How does a binder hold a surface where greasy side chains sit beside polar and positively charged ones? It has to cover the nonpolar atoms without stranding polar groups away from water or a partner. That is the problem for this nanobody, whose target is a murine leukemia virus integrase C-terminal domain-containing protein from Atlantic cod (Gadus morhua), or possibly one domain of it.

Target sequence: AESPEPSRRNPTHGFQPGDMIMLKSLNPNVLLPRWQGPIQVLLTTRTAVKLQGKPEWIHASRCRPAPPEEESTNASDGPPLP

Starting nanobody: QVQLVEYGGGSVQAGGYLRLSCVASGSSIINYPLGWYRQAPGKERELVASINIDGNTYYADSVKGRFTISRDNAKNTVYLQMNSLKPEDTAVYYCAAFDDDDPSTEYWGQGTQVTVSS

Co-folded model of the target and the binder:
Amino acid sequence: AESPEPSRRNPTHGFQPGDMIMLKSLNPNVLLPRWQGPIQVLLTTRTAVKLQGKPEWIHASRCRPAPPEEESTNASDGPPLP
Amino acid sequence: QVQLVEYGGGSVQAGGYLRLSCVASGSSIINYPLGWYRQAPGKERELVASINIDGNTYYADSVKGRFTISRDNAKNTVYLQMNSLKPEDTAVYYCAAFDDDDPSTEYWGQGTQVTVSS
């Protein structure tokens, strides 16, 4: 018999392959958190992303969408929103 | 629990084409993110193309526009259509599947050799 429609548990994030993200640095020795990026998403699972240049899977909670044109826009400064 | 076997490798002249198949058994691939990787001698293994459960795809810049990943869930098979082949595409090509809940759980095929002659 054919398999039913996939029964995937709800993903914790909406990132897709090809997206650009900012990765949060967790270095406690800096005054402000550092965001590394933009970095390309290569593959995703329900909870994690595989990022260009990073050998390990990264939990999605460390990722935010990259601004589409951070360097080219003159809108507000600041870290990527949630 | 997922076994992957690659088919379709071989030797071809530059400008030619090949289609790789990766047939899965043990579980349906519908719930797995999938990728094609390659490794040339003396180089690190690199992701060539990926396809998410939702059908979204990624292609490395070196193959974009020339390679196409697709899946046929009814046949439990993922494909890599390789057009306009170049000698630089010569490598062992591996099919990979990753557990959606625990991506450190990885399943890999044995690899298939692709050789592109100038």

The site centres on the target's Q40 to T44 strand, with loop residues such as P17, T45, R46 and W57 around it. Numbering runs sequentially along each chain and follows no antibody scheme. Substitutions are always in the binder, and each mutant is compared with the parent, the best design so far. All structures and effects here are computed predictions, plausible but untested by experiment.

## T57I and Y58F

In CDR2, T57 grazes the target's P17, while Y58 rests against its P17, Q40 and L42. Is T57I with Y58F favourable or unfavourable for binding?

Favourable, the prediction says, and this mutant becomes the parent. Both new residues keep the old contacts. Each substitution removes a hydroxyl, which may suit the nonpolar P17 and L42, but neither can take the credit alone.

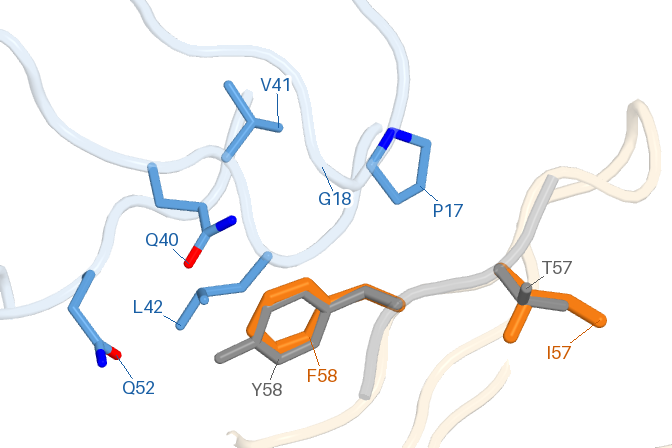
Y58F and T57I near the target's P17, Q40 and L42, with old side chains gray, new ones orange and target residues blue. Only one of the repeated predictions is pictured each time, with dashes for its possible hydrogen bonds; the description keeps to bonds found in a majority of the models.

## D100E and D101Y

In CDR3, D100 lies against the target's T45 and R46 and hydrogen-bonds to the R46 backbone. D101 forms salt bridges with the target's R9 and R46. Is D100E with D101Y better, worse or a tie?

Worse, as modelled, with no reliable pose. Tyrosine cannot form salt bridges, and the longer glutamate may overshoot aspartate's place. Either could be responsible.

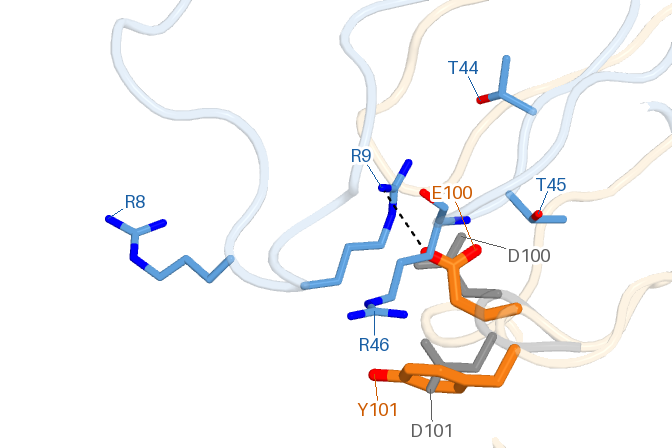
D100E and D101Y beside the target's R8, R9, T45 and R46.

## N52W

N52 in CDR2 touches the target's P17 and hydrogen-bonds to its T44. Is binding tighter or looser after N52W?

Much looser, by prediction, and the binder's placement becomes uncertain. A bulky indole probably cannot fit where a small amide meets T44.

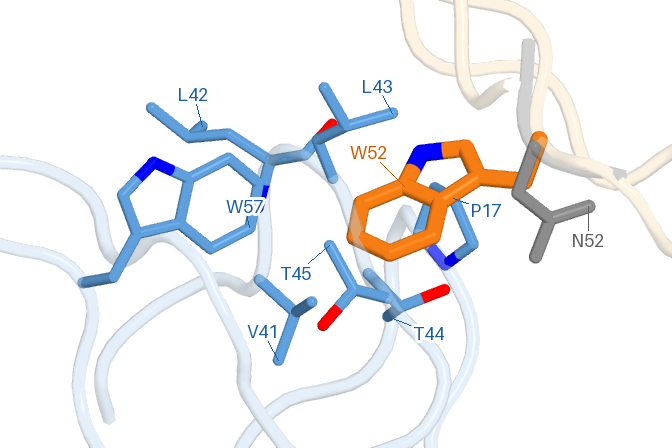
N52W laid onto the parent's pose, near the target's P17, L43 and T44.

## P33D and P103L

P33 in CDR1 sits against the target's L43 and T45. P103 in CDR3 meets the target's T45 and W57, and its backbone hydrogen-bonds to W57. Should P33D with P103L be avoided?

Yes, predicted binding drops sharply, and no dependable pose emerges. Aspartate may bury a charge against L43, while losing P103 may loosen CDR3. This pair cannot separate the two effects.

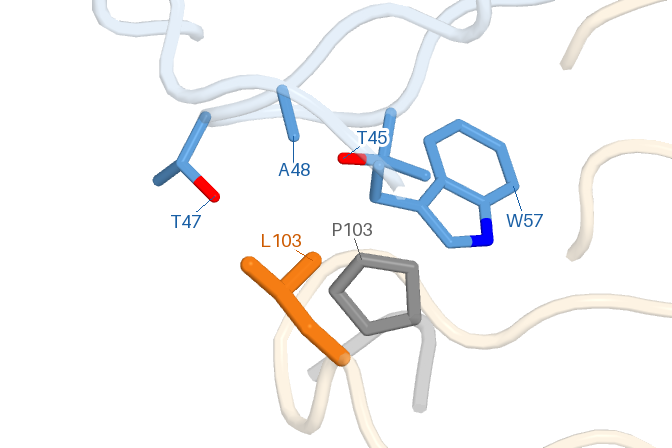
P103L laid onto the parent's pose, beside the target's T45 and W57.

## P33M and I57T

P33M replaces the proline that covers the target's L43 and T45, and I57T restores threonine where isoleucine brushes its P17. Do they leave binding better or worse than the parent's?

Far worse in the model, which cannot settle on a pose. Methionine is nonpolar but may be too long here, though the reversion at 57 could also contribute.

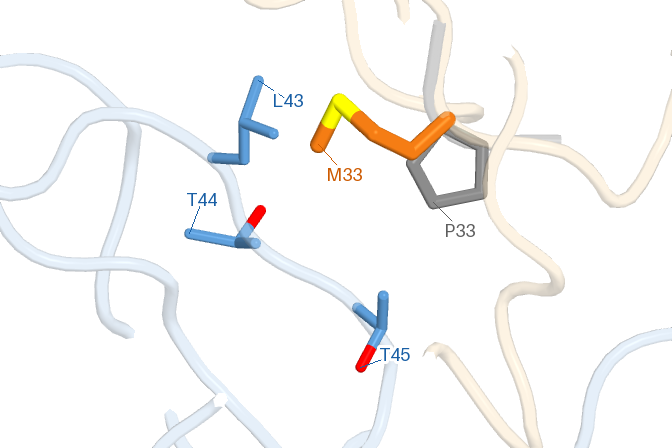
P33M beside the target's L43, T44 and T45.

## I53Y

I53 in CDR2 leans on the target's R8. Is I53Y favourable or unfavourable?

It is predicted to be unfavourable, and the pose is unreliable. Aromatic rings can stack on arginine, but this one may lack the room or the angle.

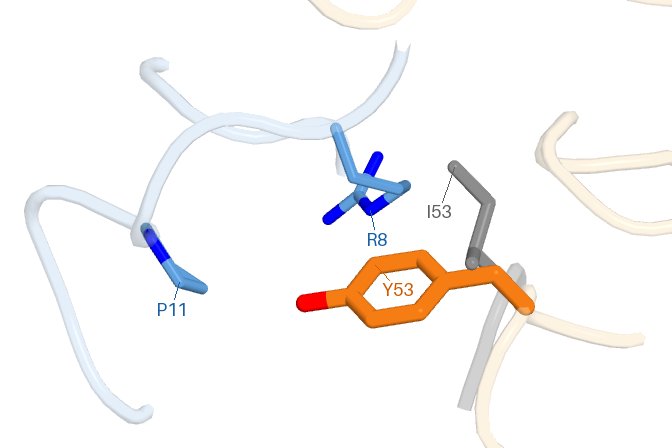
I53Y near the target's R8 and P11.

## F58I and D99E

The binder's F58 covers the target's P17, Q40 and L42, while D99 in CDR3 only skims its T45. Does F58I with D99E rate as better, worse or a tie?

The prediction is worse. I58 keeps P17 and L42 but exchanges Q40 for G18, and E99 remains peripheral. The binder's N56 loses the target's Q16, and P103 loses its hydrogen bond to W57. New contacts with the target's S7, R8 and T44 backbone do not compensate. Removing the flat ring may shift the interface, although D99E could play a part.

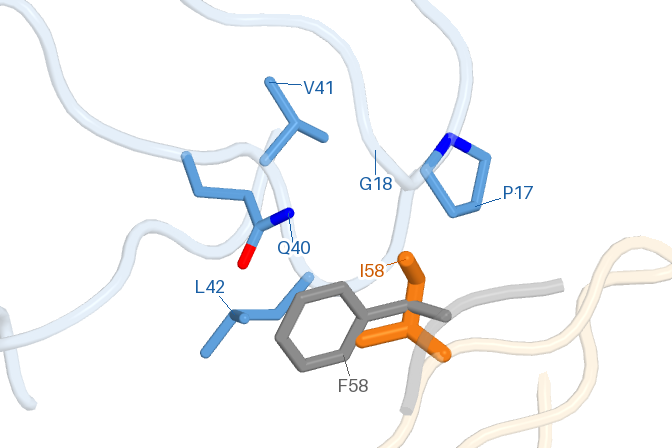
F58I among the target's P17, G18, Q40 and L42.

## P33Y

P33Y puts an aromatic ring where the binder's proline meets the target's L43 and T45. Tighter or looser?

Far looser, according to the model, and no convincing pose is found. This substitution stands alone, so it points directly to position 33, probably to a shortage of space.

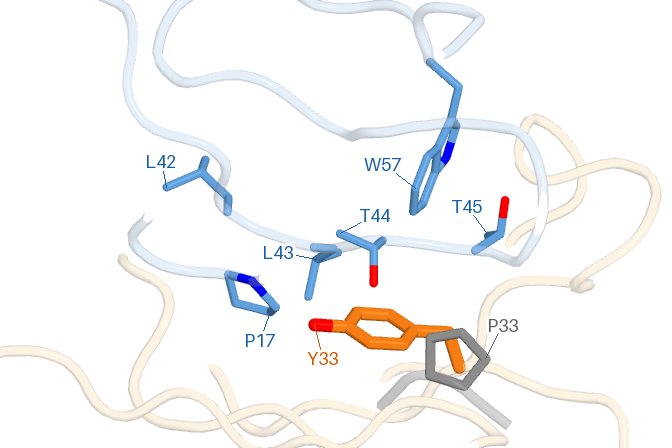
P33Y near the target's L42, L43, T45 and W57.

## P33E and F58I

These substitutions change the binder's contacts with the target's L43 and T45 (P33) and with its P17, Q40 and L42 (F58). Should P33E with F58I be avoided?

Yes, computed binding falls steeply and the pose is left in doubt. The loss exceeds that of F58I with D99E, hinting that a long, charged side chain fits poorly at 33.

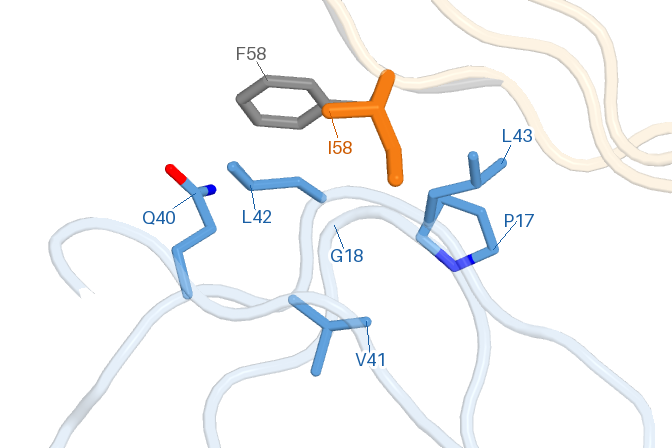
F58I laid onto the parent's pose, near the target's P17, Q40 and L42.

## P33V

P33V exchanges the proline against the target's L43 and T45 for valine. Does the binder fare better or worse than the parent?

Predicted binding is better, and P33V is carried forward. V33 keeps the same partners, although the binder's N52 no longer touches the target's P17. Valine is compact and nonpolar like proline, and may fill the space more comfortably or suit the backbone better. The contacts alone do not explain the gain.

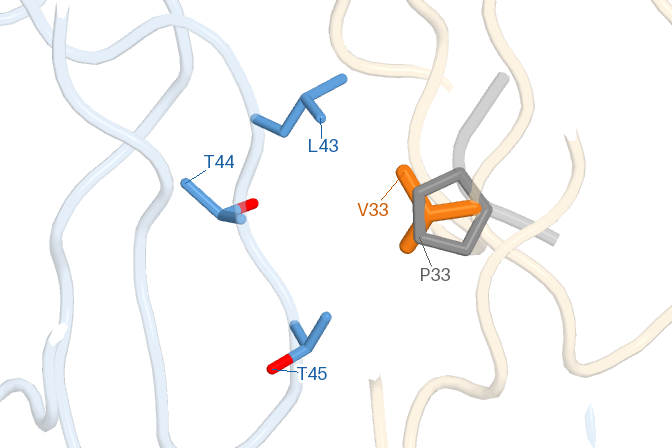
P33V against the target's L43, T44 and T45.

## D54S

D54 in CDR2 forms a salt bridge with the target's R8. Is D54S favourable or unfavourable?

Neither; it looks neutral in the model, so the parent keeps D54. S54 has no lasting target contact, but the binder's D101 now pairs with R8 and its N31 packs against it. The arginine seems able to change partners, which may make this bridge dispensable.

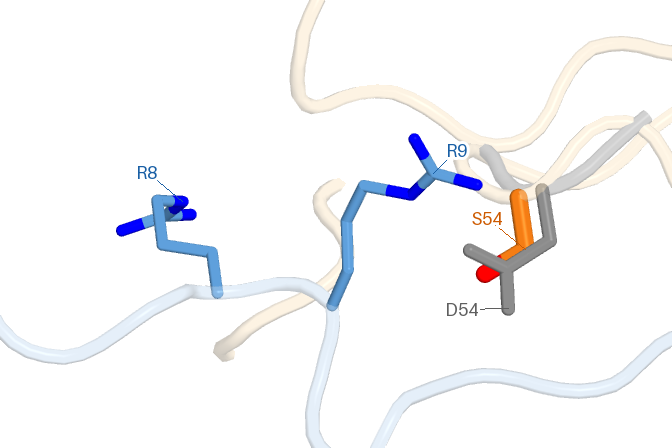
D54S near the target's R8 and R9.

## N31I and V33L

In CDR1, N31 hydrogen-bonds to the target's S7, including its backbone, and V33 contacts its L43 and T45. Is N31I with V33L better, worse or a tie?

Much worse, as computed, with no trustworthy pose. Isoleucine's side chain cannot make those hydrogen bonds, and leucine may be too large at 33. The blame cannot be divided.

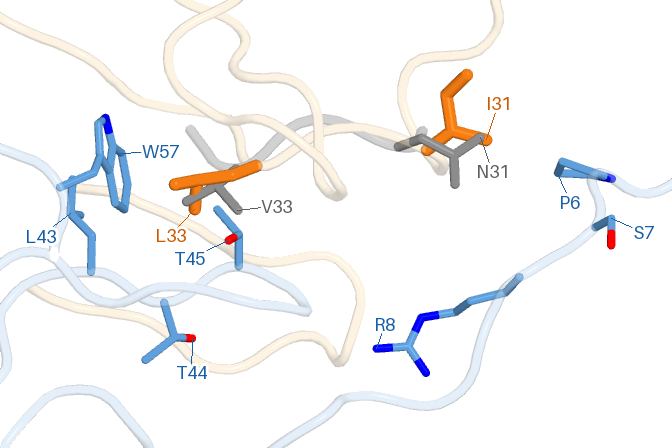
V33L and N31I near the target's S7, R8, L43 and T45.

## D100S

In this parent, D100 forms a salt bridge with the target's R8, lies against T45 and R46, and hydrogen-bonds to the R46 backbone. Does D100S tighten or loosen binding?

It is expected to loosen it greatly, and the model finds no firm placement. Serine gives up both charge and reach, and this mutant alone cannot say which matters.

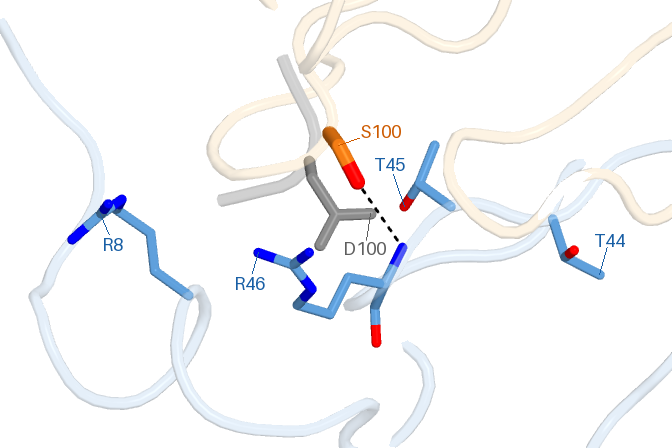
D100S beside the target's R8, T45 and R46.

## D100N

D100N puts an amide in place of the binder carboxylate that sits by the target's R8, T45 and R46. Should it be avoided?

No, it boosts predicted binding, and this mutant is the new parent. N100 loses the R8 salt bridge but keeps the packing and the hydrogen bonds to the R46 backbone. Shape and hydrogen bonding therefore seem to matter more than charge, and a neutral amide may cost less to remove from water.

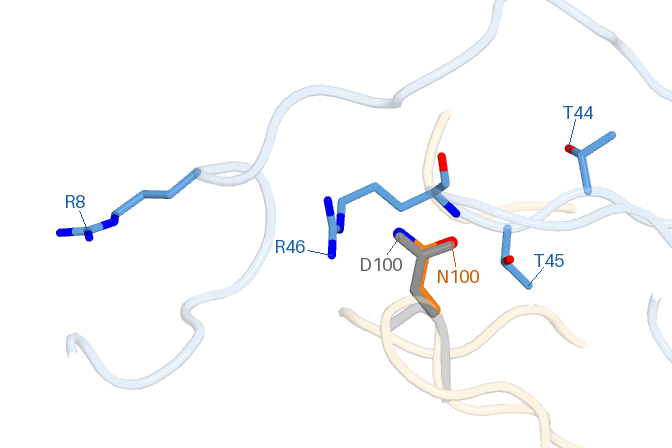
D100N beside the target's R8, T45 and R46.

## N100G

N100G removes the binder side chain that rests on the target's T45 and R46, at a residue bonded to the R46 backbone. Is binding better or worse than the parent's?

Far worse, by prediction, and the pose is unresolved. Glycine could still offer a backbone hydrogen bond, so the loss suggests that the side chain is needed, perhaps also to steady the loop.

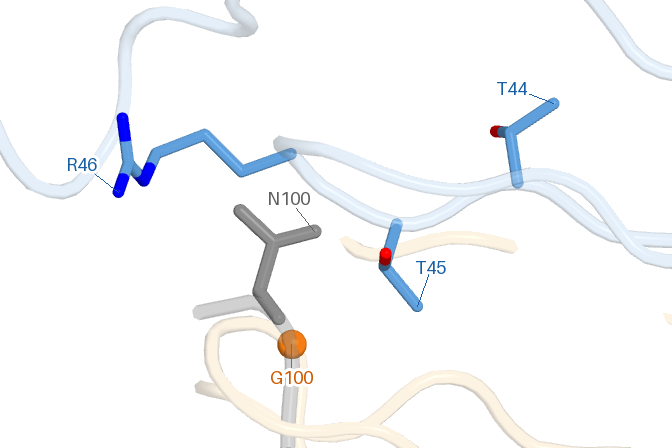
N100G near the target's T44, T45 and R46.

## N52G and P103V

The binder's N52 hydrogen-bonds to the target's T44, while P103 contacts its T45 and W57, with a backbone hydrogen bond to W57. Is N52G with P103V favourable or unfavourable?

Strongly unfavourable, as modelled. G52 makes no stable contact, and V103 keeps the packing without the hydrogen bond. The binder's V33 also loses T45, while its L47 and F58 pick up the target's L43 and G18. The lost hydrogen bonds probably matter, but neither substitution is isolated.

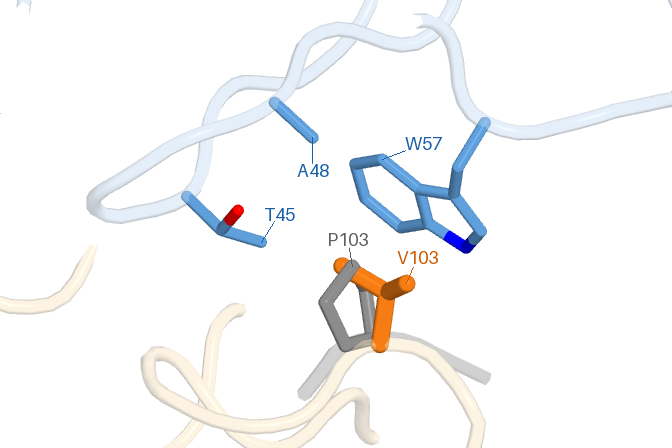
P103V beside the target's T45, A48 and W57.

## N52K

N52K places lysine where the binder's asparagine hydrogen-bonds to the target's T44. Better, worse or a tie?

Far worse, the model predicts. K52 still bonds to T44 and packs against it and P17, but the binder's S50 loses its hydrogen bond to the target's L42 backbone. The long, charged side chain may push CDR2 off the strand, so added contact need not mean a better fit.

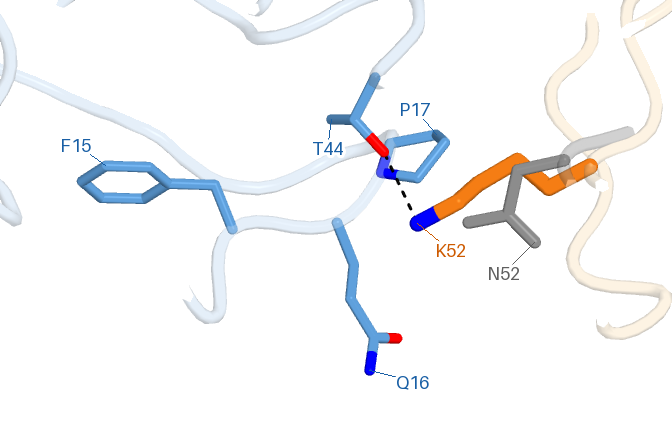
N52K near the target's Q16, P17 and T44.

## What the target wants

The best design carries P33V, T57I, Y58F and D100N. It is predicted to bind far better than the start, though its interface is modelled with only moderate confidence.

Final nanobody: QVQLVEYGGGSVQAGGYLRLSCVASGSSIINYVLGWYRQAPGKERELVASINIDGNIFYADSVKGRFTISRDNAKNTVYLQMNSLKPEDTAVYYCAAFDNDDPSTEYWGQGTQVTVSS

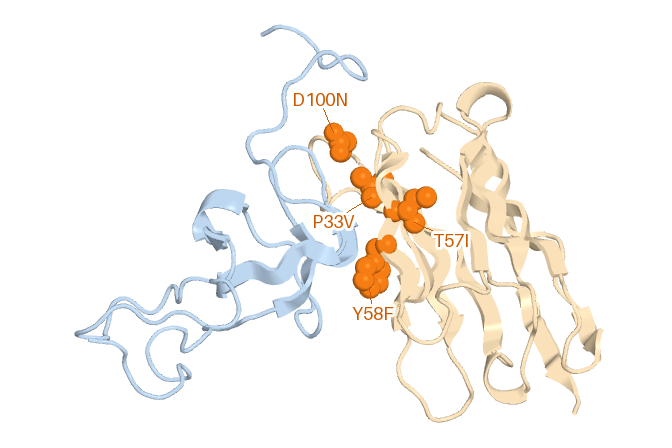
The final complex, with the target pale blue, the binder pale orange and side chains that differ from the start as orange spheres.

The predictions favour close-fitting nonpolar cover for the target's strand: compact valine at binder position 33 against L43 and T45, and phenylalanine at 58 over Q40 and L42, the latter adopted together with I57. The binder's L47 and F98, never varied, add packing on L42, L43 and W57.

For polar anchors, they favour asparagine at 52 for the target's T44, and asparagine at 100, ahead of aspartate, for the R46 backbone. The binder's S50 bonds to the L42 backbone, N56 to Q16, D101 to R46 and P103 to W57. D101 and P103 look worth keeping, though each is changed only alongside another substitution.

Salt bridges to the target's R8 appear optional. The predictions argue against bulk at binder positions 33, 52 and 53, lysine at 52, serine or glycine at 100 and, less certainly, long or charged side chains at 33.